A nanobody against a Hirschia thioesterase superfamily protein

The surface covered by this nanobody lay mostly near the N terminus of its target, a thioesterase superfamily protein from Hirschia. Strands and loops there formed a small hydrophobic patch bordered by charged side chains, with a helix off to one side. All structures and binding effects described here were inferred by computation, and none was observed in an experiment.

Target sequence: MDNRHSIPNGFVPIVDRGPLVDLLGPFYRYQSKDNTSPKTFGFMPENRHTNNLGFMHGGMISTLLDVFMAQALSEIYDQKLVTLTLKIEFHHVIMIGKWVEAEVTLNKVSDNLTTISATLNSRNRVCASAIGSFKLFKR

Starting nanobody: QVQLQESGGGLVQAGGSLRLSCAASGSSISGLGAGWYRQAPGKQREFVAISYKGKLYYAGSVKGRFTISRDNAKNTVYLQMNSLEPEDTAVYYCNVDRRFRQYWGQGTQVTVSA

Predicted structure:
Amino acid sequence: MDNRHSIPNGFVPIVDRGPLVDLLGPFYRYQSKDNTSPKTFGFMPENRHTNNLGFMHGGMISTLLDVFMAQALSEIYDQKLVTLTLKIEFHHVIMIGKWVEAEVTLNKVSDNLTTISATLNSRNRVCASAIGSFKLFKR
Amino acid sequence: QVQLQESGGGLVQAGGSLRLSCAASGSSISGLGAGWYRQAPGKQREFVAISYKGKLYYAGSVKGRFTISRDNAKNTVYLQMNSLEPEDTAVYYCNVDRRFRQYWGQGTQVTVSA
Repeated sequence: MDNRHSIPNGFVPIVDRGPLVDLLGPFYRYQSKDNTSPKTFGFMPENRHTNNLGFMHGGMISTLLDVFMAQALSEIYDQKLVTLTLKIEFHHVIMIGKWVEAEVTLNKVSDNLTTISATLNSRNRVCASAIGSFKLFKR
Repeated sequence: QVQLQESGGGLVQAGGSLRLSCAASGSSISGLGAGWYRQAPGKQREFVAISYKGKLYYAGSVKGRFTISRDNAKNTVYLQMNSLEPEDTAVYYCNVDRRFRQYWGQGTQVTVSA
């Protein structure tokens, strides 16, 4: 796992999040010293994440957004959670070997429902944006 | 519940080596992310290394000097620290990620003198 594409300092691999994350990863979370908001996550696209045109597959972009939103909630709440809705807008293609950062903001929180927004950024542009809602369950 | 106990810390001169151990009890750590963080005085706890399903990850500041390993039969995680520098001085914490929770040991002090 030599990092030829340079993972930026402060990013830590996300582990123990199930077989899909294991298969498609590594996915990264930023370990903020100041507990900054919004929460930051990262990913380095590889050839196995691409469509036939050599760009990151729209389904993979959707997976990143869902995983990062769920991770952001899991860092705050000790509860089981499921995705209820995920609305994604695709703005620009994401290229292999170009670092991707997600910015995730918790917008509305209630006892059993949380609304989250996120962007995926690469090459100094917003490549995708999303709004999602999640249901929180007692474990 | 996973309980973690670190050992192997101490005082060492710059350029020296130490080996930290983390014994886990209560549950097996096989298949789990297990690793090390450290906290220097006045600073936030920072990532050092993690072992997860055969893959090893290191913070940039320790890459090439520190080696994480594990012995699942002994339910133990190790950190071999070579070429130690005064900036490596910190309390080192063992960490296991299980069921969306992180478990921490009590820490072991490592002090590197110039």

Residues are numbered sequentially along each chain, without an antibody numbering scheme. In the starting model, the nanobody's F47, I50, Y52 and Y57 covered the patch made by target V12, P13, V15 and P26. Framework residues lay against target R29, Q31 and K33, CDR2 engaged target D22, and CDR3 reached target D16, R17 and D78. A script chose the mutations, and each variant was built on the running best and compared with it.

The first variant carried R to T at position 98, in CDR3, and predicted binding was weaker. The arginine had only grazed target D16, yet with threonine the nanobody could not be placed reliably. So slight a contact did not explain the loss, though a beta-branched residue may have altered the shape of the loop. The starting design remained the running best.

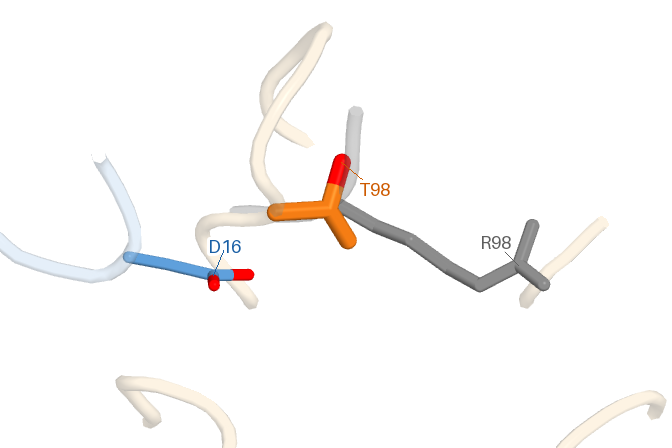
R to T at position 98 beside target D16, with the old side chain in gray, the new one in orange and target residues in blue. The close-ups each come from a single predicted structure, whose polar contacts are dashed; the discussion ignores those that don't recur across predictions.

Y to F at position 52, in CDR2, was disfavored by the calculation. The tyrosine had rested against target V15, D16 and D22, making hydrogen bonds to D22 and to the backbone of D16. The variant gave no dependable model of the complex. Since phenylalanine keeps the ring and lacks only the hydroxyl, the likely cost was the hydrogen bonding of that group.

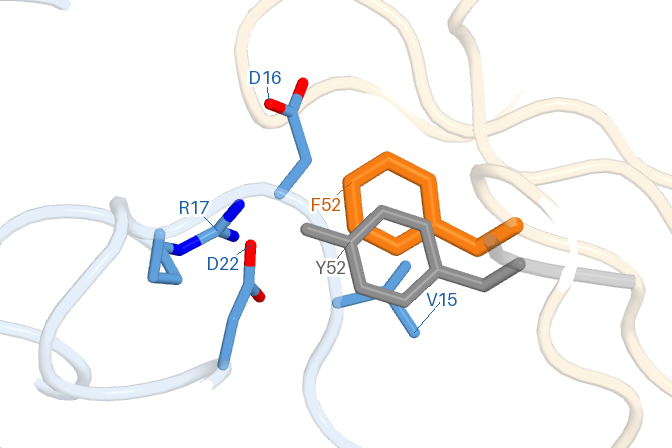
Y to F at position 52, with target V15, D16, R17 and D22.

With I to Y at position 50, also in CDR2, predicted affinity fell sharply. Isoleucine had sat on target P13 and V15, an aliphatic side chain on a nonpolar surface in the middle of the interface. No convincing binding mode emerged with tyrosine, whose large, rigid ring probably could not fit the same space.

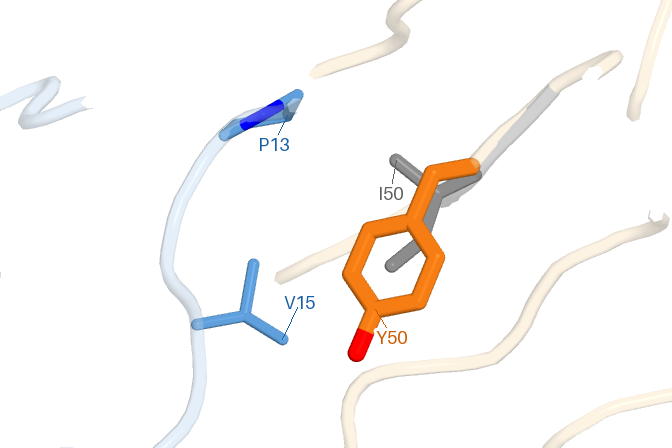
I to Y at position 50, with the variant superimposed on the earlier design's pose beside target P13 and V15.

R to G at position 99, in CDR3, was predicted to be beneficial. The arginine had used its backbone to hydrogen bond with target D16. Glycine kept that bond and added one to target R17. Its flexibility may have let the main chain settle against the target loop, and removing a positive charge near R17 may also have helped. This variant became the running best.

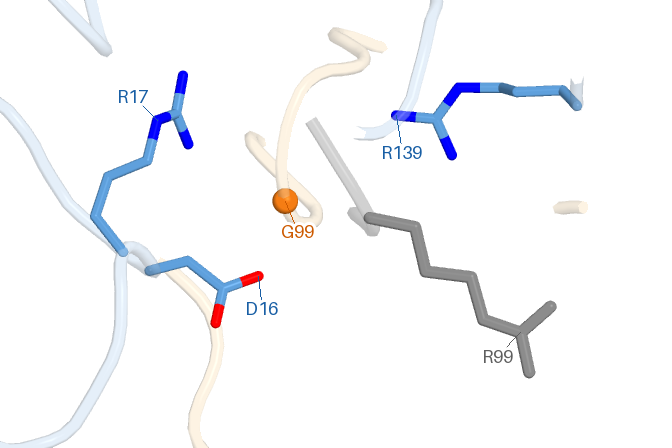
R to G at position 99, with target D16, R17 and R139.

On that background, Y to R at position 52 made predicted binding much weaker. Arginine might seem a natural partner for target D16 and D22, but the calculation found no secure placement for the variant. Apparently a positive charge could not replace a ring that lay against target V15 while holding a hydrogen-bonding group in a fixed position.

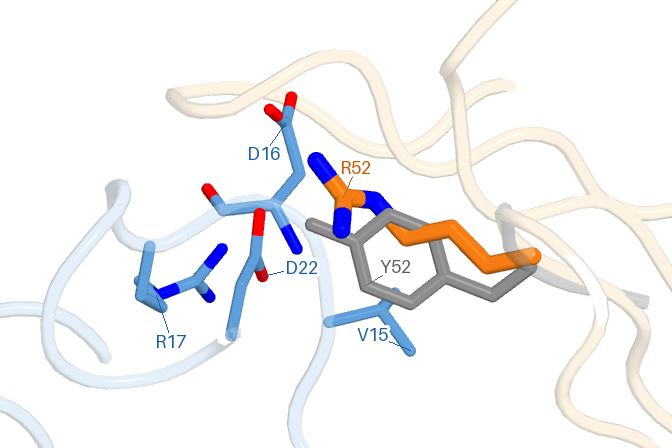
Y to R at position 52, overlaid on the earlier design's pose, with target V15, D16, R17 and D22.

The next variant combined K to R at position 53 in CDR2 with G to N at position 99 and R to V at position 101 in CDR3, and it was strongly disfavored by the calculation. In the running best, K53 had formed a salt bridge with target D22, G99 had bonded to target D16 and R17, and R101 had paired with target D78. Valine cannot form a salt bridge, and asparagine would restrict the backbone more than glycine. With no trustworthy structure and three simultaneous mutations, however, the loss could not be assigned to any one.

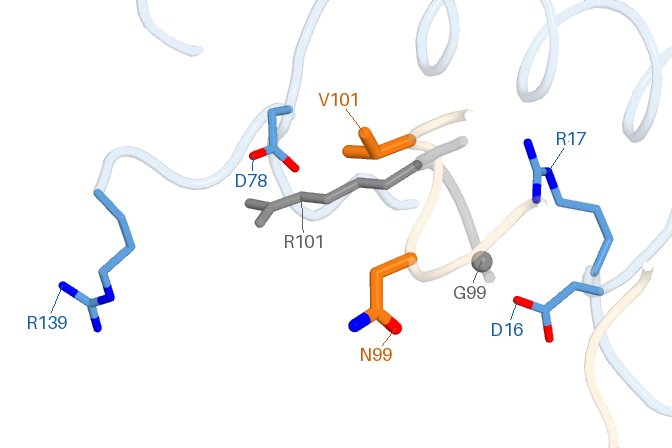
G to N at position 99 and R to V at position 101, with target D16, R17, D78 and R139.

Y to R at position 52, Y to I at position 57 and R to K at position 101 were then made together, and predicted affinity fell steeply. These mutations replaced the hydrogen-bonding tyrosine, the CDR2 ring lying on target P13 and P26, and the partner of target D78. The new contacts were too uncertain to read. Arginine at 52 had been very damaging alone and could have accounted for the result, so little could be learned about the other two.

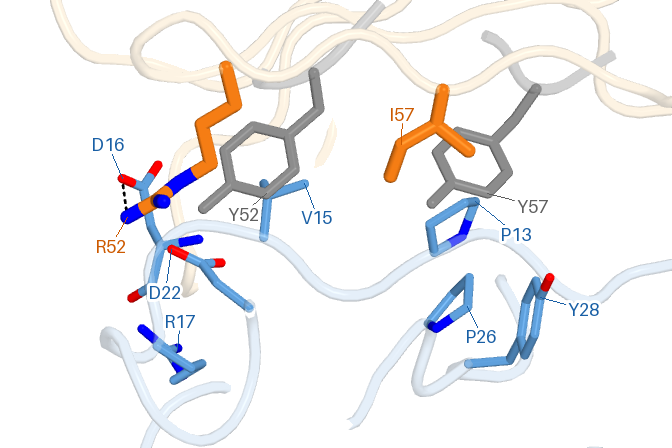
Y to R at position 52 and Y to I at position 57, with target P13, V15, D16, R17, D22, P26 and Y28.

I to W at position 50 was predicted to be highly deleterious. The isoleucine's fit over target P13 and V15 gave way to a complex with no well-defined arrangement. Tryptophan is amply hydrophobic, so this result, taken with the tyrosine, suggested that the difficulty at this position was bulk and shape.

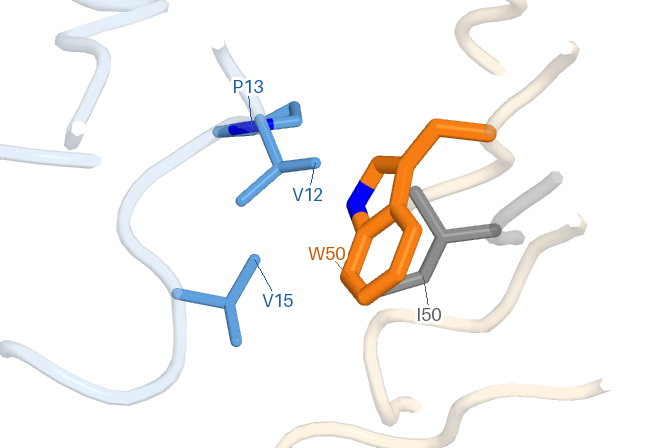
I to W at position 50, with target V12, P13 and V15.

Y to F at position 57 was predicted to be neutral. Phenylalanine lay on target P13 and P26 just as tyrosine had. Aromatic faces stack well against proline rings, and here, unlike at position 52, the hydroxyl seemed dispensable. The running best stayed as it was.

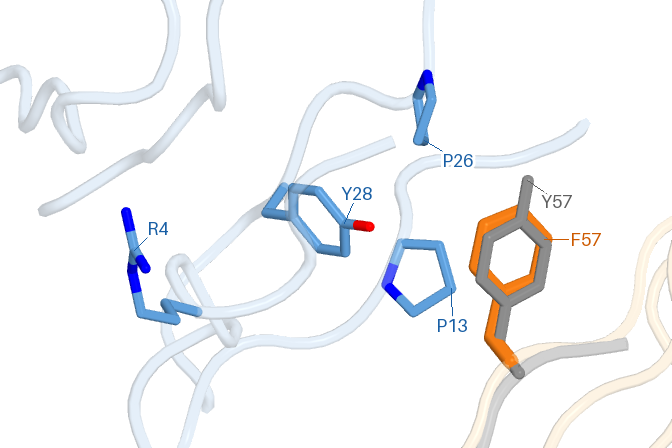
Y to F at position 57, with target R4, P13, P26 and Y28.

With D to E at position 97, in CDR3, the modelled interface improved. In the running best, the aspartate had touched target V15 and formed a salt bridge with target R17. Glutamate stayed against V15 but paired with target R29 instead. The extra methylene presumably let the same charge reach a better-placed partner, one that the nanobody's Y37 also engaged. E97 was carried forward with G99.

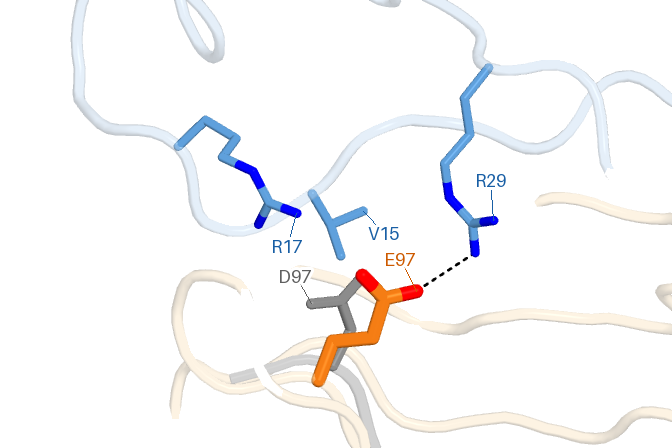
D to E at position 97, with target V15, R17 and R29.

Q to R at position 102, at the end of CDR3, left predicted affinity essentially unchanged. The glutamine had made only glancing contact with target R29. Arginine formed a salt bridge with E75 on the target helix, but also brought its charge close to target R17 and R29. Attraction and repulsion may have roughly cancelled, and the variant did not replace the running best.

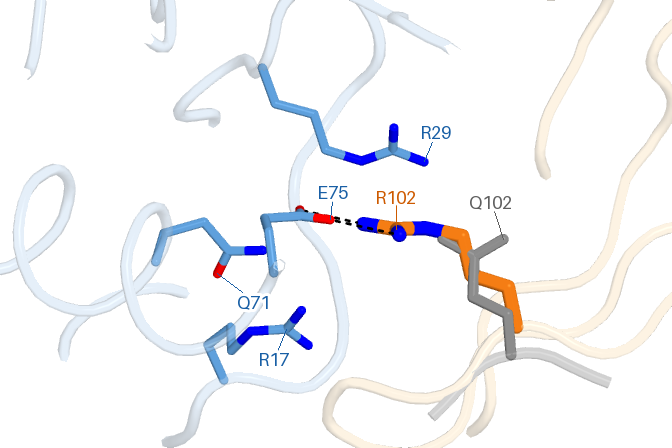
Q to R at position 102, with target R17, R29, Q71 and E75.

I to M at position 50 was neither favored nor disfavored by the calculation. Methionine kept the contact with target V15 but gave up the one with P13. Its slim, flexible chain could probably adapt to a space that had not accepted aromatic rings. The running best was again unchanged.

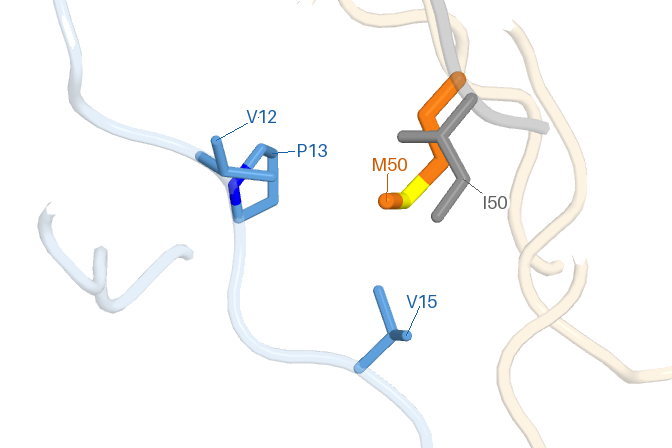
I to M at position 50, with target V12, P13 and V15.

When I to M at position 50, Y to F at position 57 and Q to R at position 102 were combined, predicted binding was stronger. This time methionine covered both target P13 and V15, as isoleucine had, and phenylalanine reached target Y28 in addition to the two prolines. R102 again paired with target E75 while lying near R17 and R29. In the framework, Q44 gained a hydrogen bond to the backbone of target K33.

Each mutation had been neutral when tried alone, so none could take the credit. Positions 50 and 57 both bordered target P13, and changing them together may have allowed a closer fit over the patch. All three passed into the new running best.

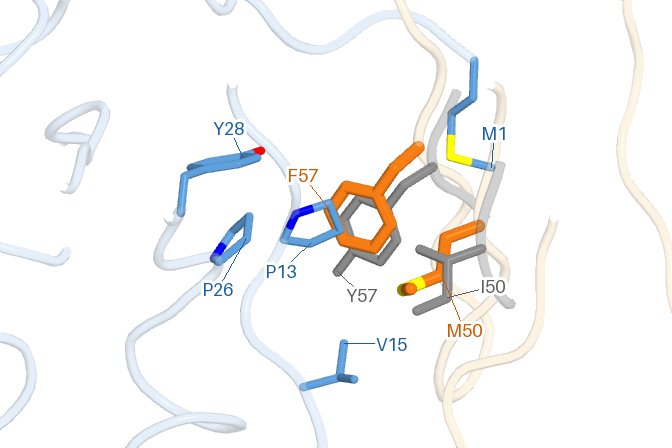
Y to F at position 57 and I to M at position 50, with target M1, P13, V15, P26 and Y28.

R to K at position 101 made no appreciable difference to predicted binding. Arginine had formed a salt bridge with target D78 while sitting near the like charge of target R139. Lysine scarcely reached D78, and the nanobody's Q44 lost its new hydrogen bond. Relief from the repulsion may have offset these losses, or the contacts may simply have been worth little. Arginine was retained.

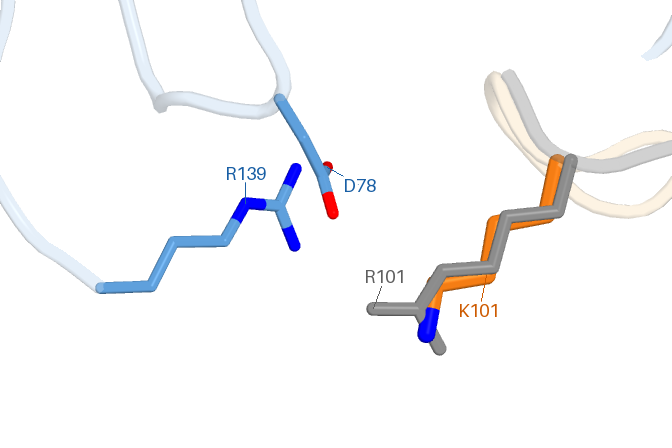
R to K at position 101, with target D78 and R139.

Y to F at position 58, in CDR2, was also predicted to be neutral and was not kept. Neither ring made a persistent contact with the target. Elsewhere, the Q44 hydrogen bond disappeared, and the nanobody's R101 lost both its bridge to target D78 and its proximity to R139. This again suggested that these peripheral interactions added little on balance.

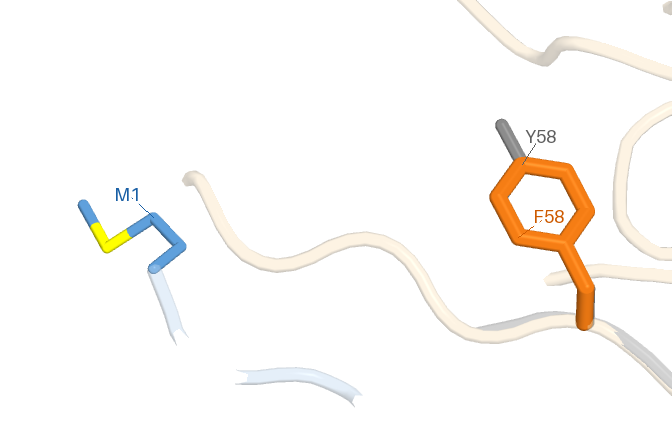
Y to F at position 58, with target M1.

The following variant carried G to N at position 33, L to I at position 56 and G to M at position 99, one in each CDR, and the modelled interface deteriorated severely. N33 pressed against target V15, which glycine had only brushed. I56 traded the leucine's contact with target M1 for a marginal one with R4, while M99 kept the backbone bond to target R17 but lost that to D16.

The whole nanobody shifted. Its Y37 and Q44 lost their hydrogen bonds to target R29 and K33, and its Y52 bonded to the side chain of target D16 instead of the backbone. Side chains added in place of two glycines may have pushed the partners out of register, although no mutation was tested separately.

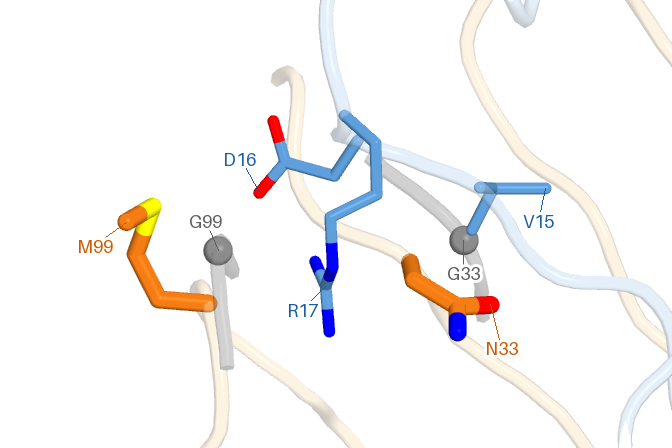
G to M at position 99 and G to N at position 33, with target V15, D16 and R17.

After F to Q at position 100, in CDR3, predicted affinity held about level. The phenylalanine had lain against target R17 and S74. Glutamine left R17 but stayed on S74 and hydrogen bonded to it. Meanwhile the nanobody's M50 slipped off target P13, and its R101 was no longer close to target R139. A polar contact seemed about as useful as a ring at this edge, and the mutation was not adopted.

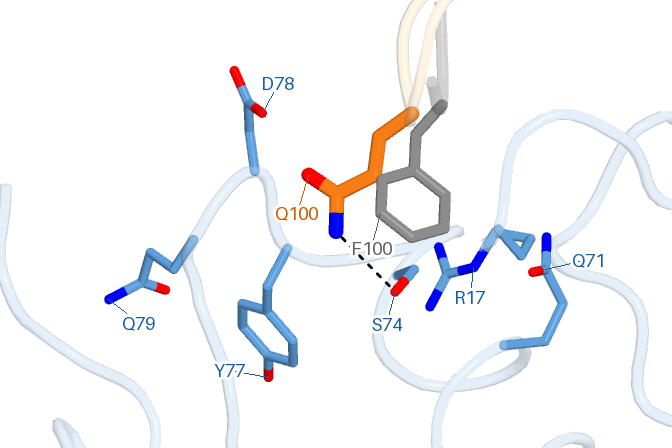
F to Q at position 100, with target R17, Q71, S74, Y77, D78 and Q79.

The best design overall therefore carried M50, F57, E97, G99 and R102. Its predicted binding was far stronger than that of the starting nanobody, although the interface was modelled with only moderate confidence.

Final nanobody: QVQLQESGGGLVQAGGSLRLSCAASGSSISGLGAGWYRQAPGKQREFVAMSYKGKLFYAGSVKGRFTISRDNAKNTVYLQMNSLEPEDTAVYYCNVERGFRRYWGQGTQVTVSA

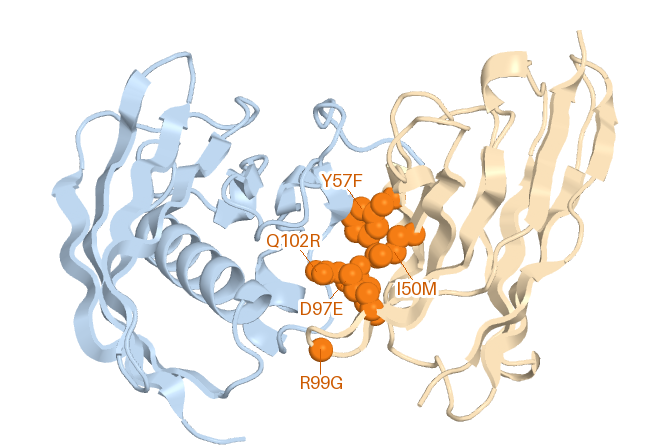
The whole final complex, with the target in pale blue, the nanobody in pale orange and the side chains that differ from the start as orange spheres.

Against this target, the predictions favored a closely fitted hydrophobic cover for the proline and valine patch: F47 from the framework, an aliphatic isoleucine or methionine at 50, and an aromatic ring at 57. Beside that core they favored tyrosine at 52 for its hydrogen bonds to target D16 and D22, glutamate at 97 to reach target R29, and glycine at 99 for backbone bonds to target D16 and R17. The nanobody's Y37, R45 and K53 supplied further polar contacts, though none was tested alone. Arginine at 102 was favored only in company with M50 and F57, and positions 58, 100 and 101 tolerated the single mutations tried.

The calculation argued against large aromatic rings at 50, removing the hydroxyl or the ring at 52, and threonine in place of arginine at 98. Less certainly, because the evidence came from combined mutations, it also argued against adding side chains at 33 and 99, where the nanobody lay close to the target loop.